Researcher: A tyrosine lies amid aromatic and aliphatic side chains where helix meets sheet in our target, a DUF6503 family protein from Flavobacteriaceae.

The target sequence is: MKKSILLLFILFTTNYSFSQEITGQELLEKAIQYHDPNGNWETFNSTFFVTMKTPNKPDRYSTIKIDLPNQYFQVQATQDKKITNYILDKGKCEILFNGKTPTEKEQKENSLNCDRANLYKNYYV

The starting minibinder is: GAEIRITFTGPPNWQAAMVIALDIAFGLDLSAEDIQDLLNKARKKVKKVKDSNLSEKERFKIVKKFLKKFFKEIEEFLGEKISLDVEFVKSDN

How does it meet that tyrosine, Y120?

Modeller: Binder D23, in helix 1, hydrogen-bonds to it, while binder V19, L22 and F26 pack against it. All structures here are computed, and every effect is judged from the modelled interface rather than measured.

Researcher: The first mutant changes the binder by R5T, T7R, A16T and A32E. What happens?

Modeller: It is predicted to be beneficial and becomes the incumbent, carrying all four replacements forward. The pose shifts, and T5 and R7 in strand 1 now pair backbones with target T51 and F49, previously only grazed. T16 adds target F44 to its packing, and E32 reaches target L119. Strand pairing plausibly helps, though no replacement is isolated.

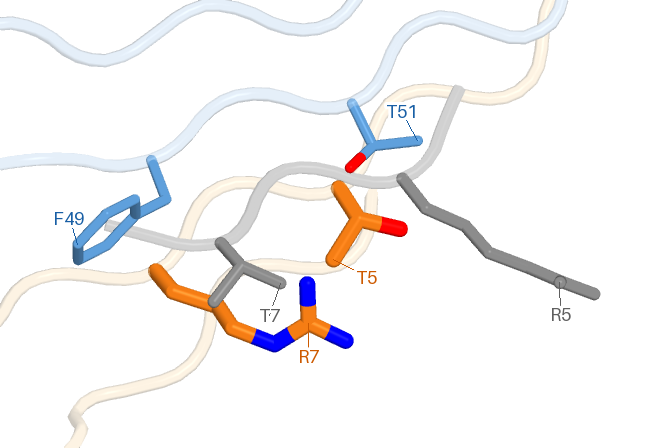
T7R and R5T beside target F49 and T51, with old side chains gray, new ones orange and target residues blue. Only one of the repeated predictions is pictured each time, with dashes for its possible hydrogen bonds; the description keeps to bonds found in a majority of the models.

Researcher: What about Q15L, L22W, D23A and E32V?

Modeller: The prediction is strongly deleterious. In helix 1, alanine 23 loses the salt bridge to target R60 and hydrogen bonds to S62 and Y120, while tryptophan 22 trades target Y123 for F73. The lost polar network is a likely cost.

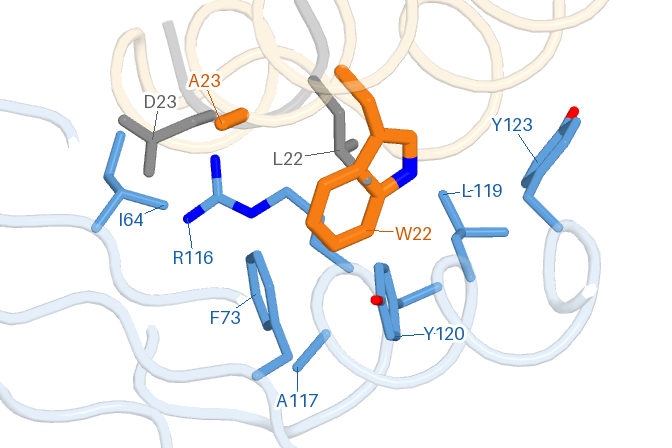
L22W and D23A near target I64, F73 and Y120.

Researcher: And L22M, D29Y and N53H?

Modeller: These are also predicted to be strongly deleterious. Methionine keeps leucine's partners, but in the binder's loops Y29 swaps a salt bridge with target K57 for a hydrogen bond to Q79, and neighbouring S52 loses its bond to target N38.

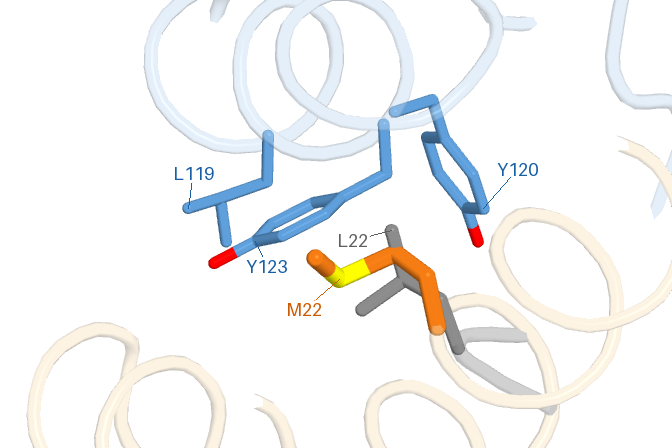
L22M against target L119, Y120 and Y123.

Researcher: How do A2V, V19A, K48R and S52K fare?

Modeller: The mutant is predicted to be deleterious. Binder V19 touches target I64, F73, Y123 and Y124; alanine reaches only F73, probably leaving the pocket underfilled. R48 and K52 also lose their predecessors' contacts.

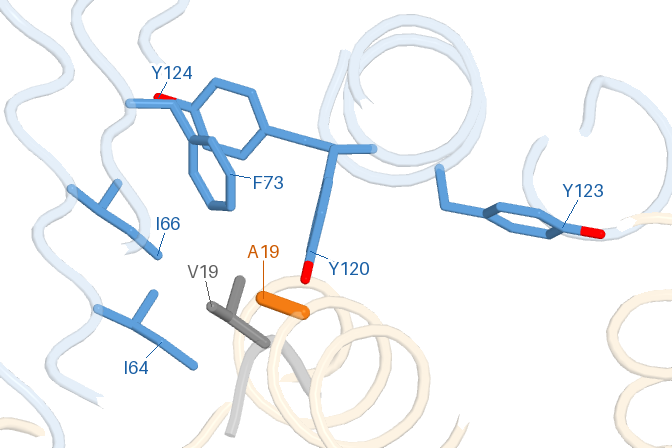
V19A among target I64, F73, Y123 and Y124.

Researcher: Take E3K, N13Q and Q15Y.

Modeller: A deleterious effect is predicted. Binder Q13 gains target F44 and Y15 adds W41, but binder T16 loses F44 and V19 loses Y123. The new packing may displace the old.

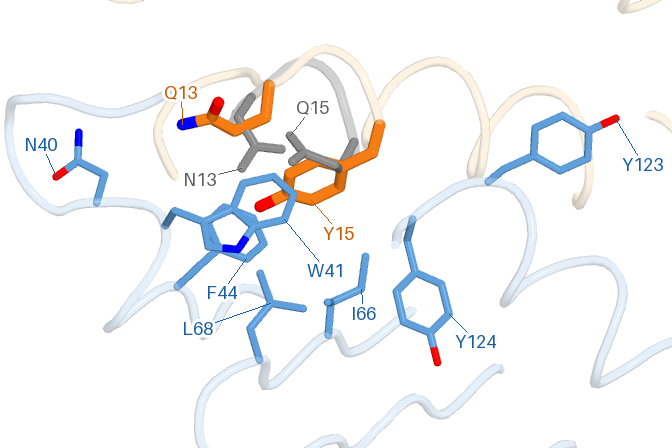
Q15Y and N13Q near target W41, F44 and Y124.

Researcher: What do T16I, V19Y, I24W and L28R do?

Modeller: They are predicted to be severely deleterious. Tyrosine 19 hydrogen-bonds to the target backbone, but the pose shifts and binder D23 loses target Y120. W24 loses target V50, and R28 leaves M52. Helix 1 may have too little room for these rings.

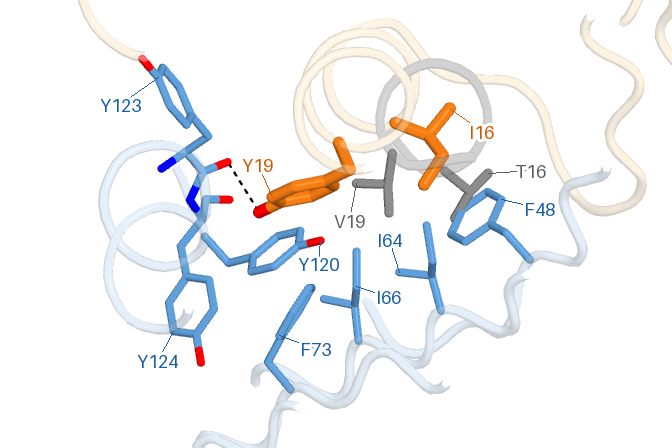
V19Y and T16I near target F48, F73 and Y123.

Researcher: Suppose I24W comes with D29K, K48L and K50F.

Modeller: That is predicted to be strongly deleterious too. Tryptophan again loses target V50, despite a new hydrogen bond to T54, and binder L28 loses target M52. Lysine 29 forfeits the bridge to target K57, whose charge it now shares.

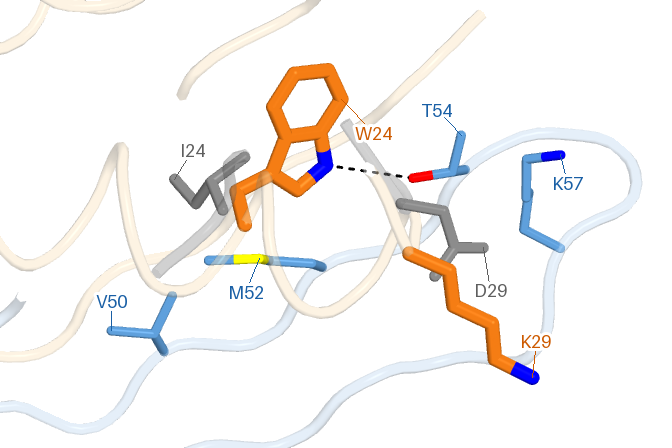
I24W and D29K near target V50, M52 and K57.

Researcher: Consider E3T, Q15W, F26Q and E32Q.

Modeller: The set is predicted to be deleterious. Tryptophan 15 finds new partners, including target W41. At the end of helix 1, glutamine 26 hydrogen-bonds to target R116 but loses L119, suggesting that polar bonds poorly replace the ring's packing.

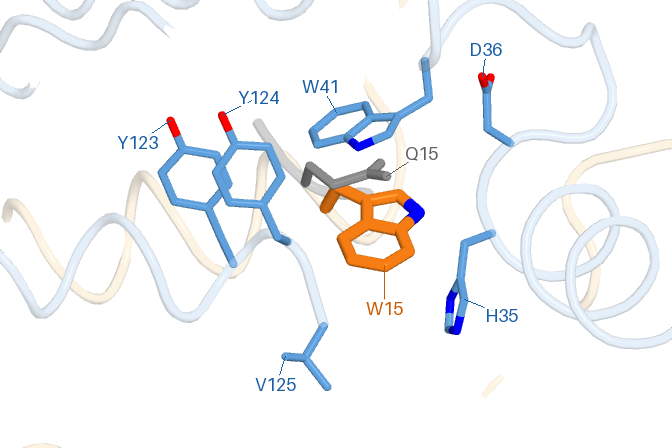
Q15W beside target H35, W41, Y123 and V125.

Researcher: And F26W, E32D, L39I and S52T?

Modeller: Here too the prediction is deleterious. W26 and I39 keep their predecessors' partners. The cost may lie in helix 2, where the shorter D32 no longer reaches target L119, or in T52 losing the bond to target N38.

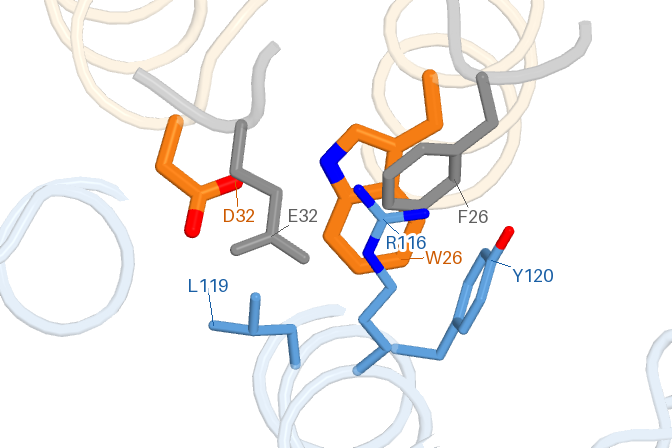
F26W and E32D near target R116, L119 and Y120.

Researcher: What comes of F8L, D29E and E32K?

Modeller: They are predicted to be neutral, so the incumbent stays. Leucine 8 still packs against target F48. E29 loses the bridge to target K57, while K32 keeps L119 and forms one with D115, so gain and loss may cancel.

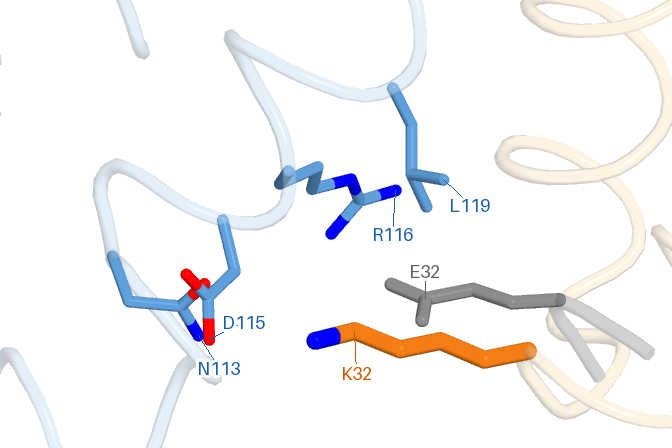
E32K near target D115, R116 and L119.

Researcher: How about M18F, I20A and S91P?

Modeller: This mutant is predicted to be beneficial and takes over as the incumbent. In helix 1, F18 and A20 retain target Y123 and F48 respectively; P91 has no stable contact. The pose shifts: binder V19 gains target F48, Q36 reaches L119, and N40 hydrogen-bonds to Y123. The smaller alanine may let the helix settle, but the replacements cannot be separated.

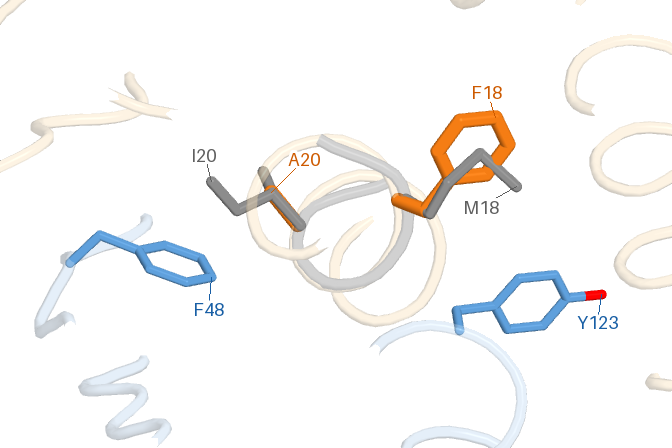
I20A and M18F beside target F48 and Y123.

Researcher: From there, what of E3I, D23Y, D29L and S55D?

Modeller: They are predicted to be strongly deleterious. No reliable binding pose emerges, so the new contacts are unknown. Tyrosine cannot reproduce binder D23's salt bridge to target R60 and might crowd the site.

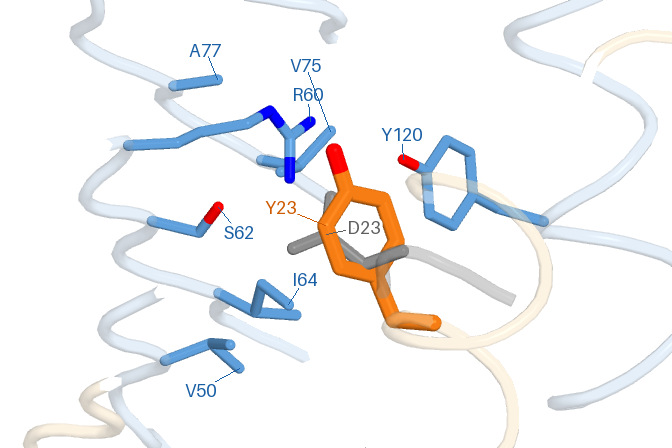
D23Y laid onto the earlier pose, near target R60, S62 and Y120.

Researcher: Take I6V, Q15M, L22M and R43D.

Modeller: The predicted effect is deleterious. Methionine 15 spreads across more hydrophobic target surface, yet in helix 2 aspartate loses R43's packing on target Y123 and its bond to the N122 backbone. Binder T9 also unpairs from target T47. These losses may outweigh the gain.

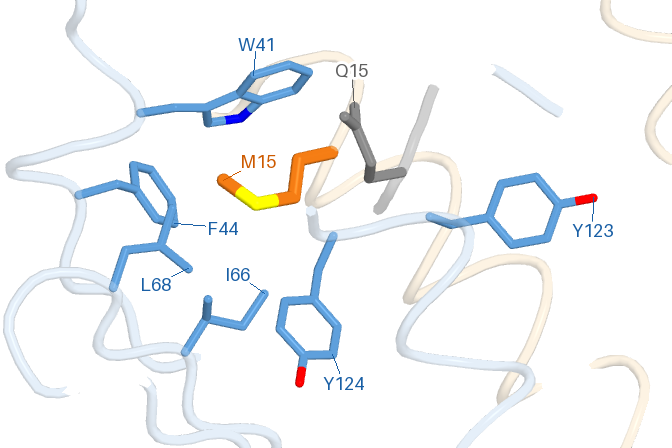
Q15M among target W41, F44, I66, L68 and Y124.

Researcher: And E3D, R7F, F8R and Q36E?

Modeller: That combination is predicted to be severely deleterious. Positions 3 and 7 keep their backbone pairing, but F7 stops packing on target F49, R8 leaves F48, and binder T9 loses T47. A charge probably suits the aromatic surface at F48 poorly.

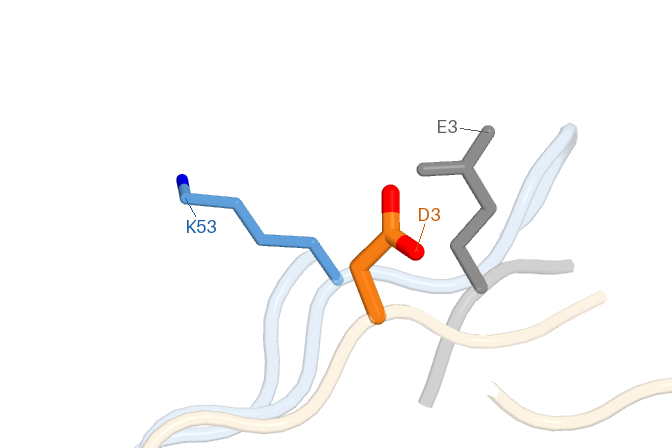
E3D beside target K53.

Researcher: What about I4A, R7E and S55E?

Modeller: They are predicted to be deleterious. Glutamate 7 keeps arginine's contacts with target F49, while alanine 4 merely brushes target M52, which isoleucine packs against. Lost hydrophobic cover along strand 1 is a plausible cause.

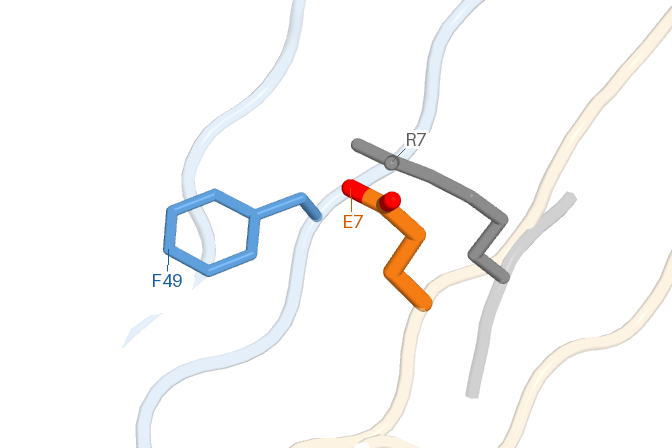
R7E beside target F49.

Researcher: Suppose V19A is combined with F26A and E56N.

Modeller: A deleterious result is predicted. Alanine 19 loses target I64, I66, Y120 and Y124, and alanine 26 keeps only R116. Binder D23 also loses target Y120, suggesting that its hydrophobic neighbours help position it.

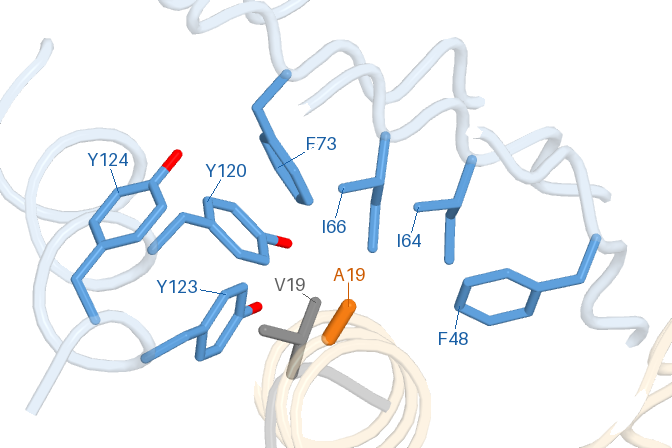
V19A among target F48, I64, F73 and Y120.

Researcher: How do T5S, I6L and D23E compare?

Modeller: These are predicted to be deleterious, conservative though they are. Glutamate keeps the bridge to target R60 and bonds to S62 and Y120, but loses the backbone hydrogen bond with R60 and packing on I64 and Y120. Binder V19 loses target I64 and I66, so the longer acid may displace the helix.

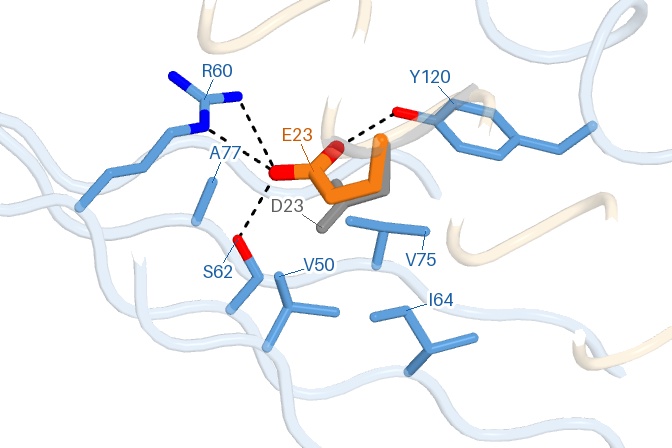
D23E near target R60, S62, I64 and Y120.

Researcher: Consider I6V, Q15A, F26E and E32D.

Modeller: The mutant is predicted to be strongly deleterious. Glutamate 26 forms a salt bridge with target R116 but gives up L119 and Y120, and binder D23 loses Y120 as well. Charge pairing seems a poor substitute for the ring.

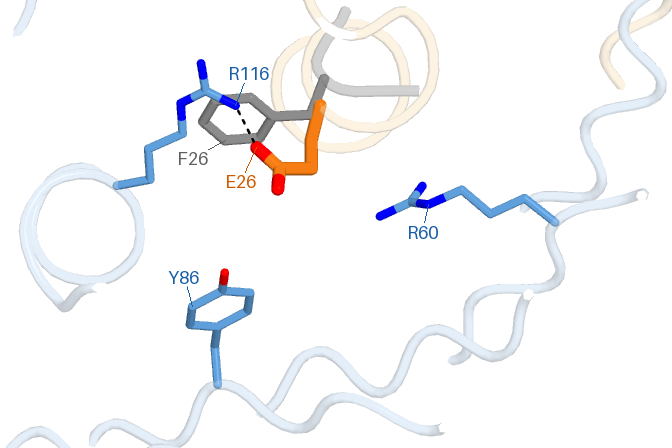
F26E near target R60, Y86 and R116.

Researcher: And F8A, D23G and F26L?

Modeller: The prediction is severely deleterious. The binder adopts a different pose, with L26 reaching target F73 and V75. Glycine 23 makes none of aspartate's polar bonds, which may be what fixes the helix's position.

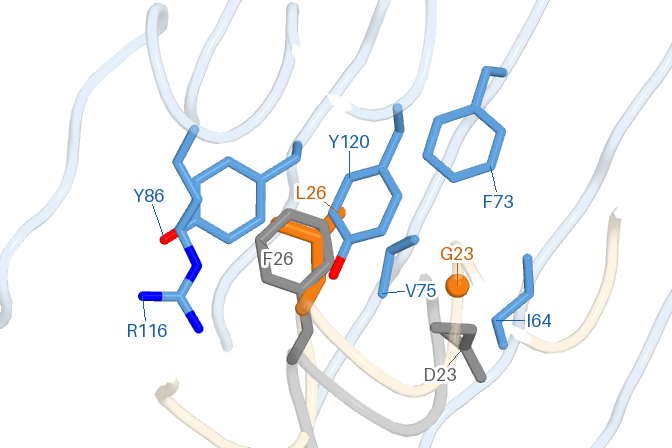
F26L and D23G near target F73, V75 and Y120.

Researcher: Which design is best overall?

Modeller: The incumbent carrying R5T, T7R, A16T, A32E, M18F, I20A and S91P. Its modelled interface is confident, and it is predicted to be far better than the start.

Its sequence is: GAEITIRFTGPPNWQTAFVAALDIAFGLDLSEEDIQDLLNKARKKVKKVKDSNLSEKERFKIVKKFLKKFFKEIEEFLGEKISLDVEFVKPDN

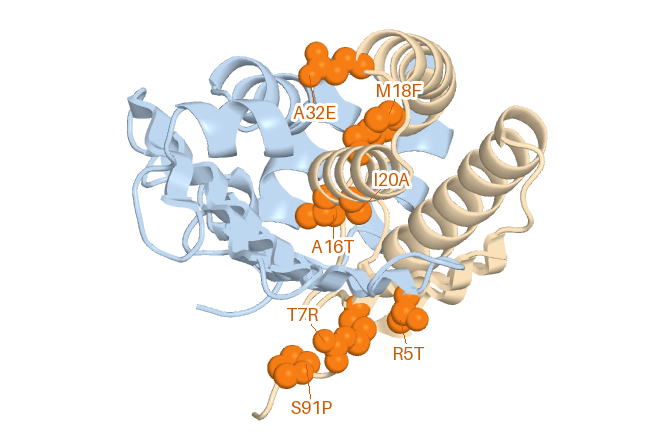
The final complex, with the target pale blue, the binder pale orange and changed side chains as orange spheres.

Researcher: So what does this target want from a binder?

Modeller: The predictions favor a strand paired along target T47 to K53, with hydrophobic residues at binder positions 4 and 8 covering target M52 and F48. Beside it they favor a helix with aspartate at 23 for target R60, S62 and Y120, valine at 19 in the hydrophobic pocket, leucine at 22, isoleucine at 24 and phenylalanine at 26. Phenylalanine at 18 and alanine at 20 suit it as a pair, and helix 2 adds contacts around target L119 and Y123, including through arginine at 43.

They disfavor replacing binder D23, shrinking or greatly enlarging V19, tryptophan at 24, and polar residues at 26. Extra packing at 15 never accompanies a gain. Because replacements come in groups, each of these preferences is an inference.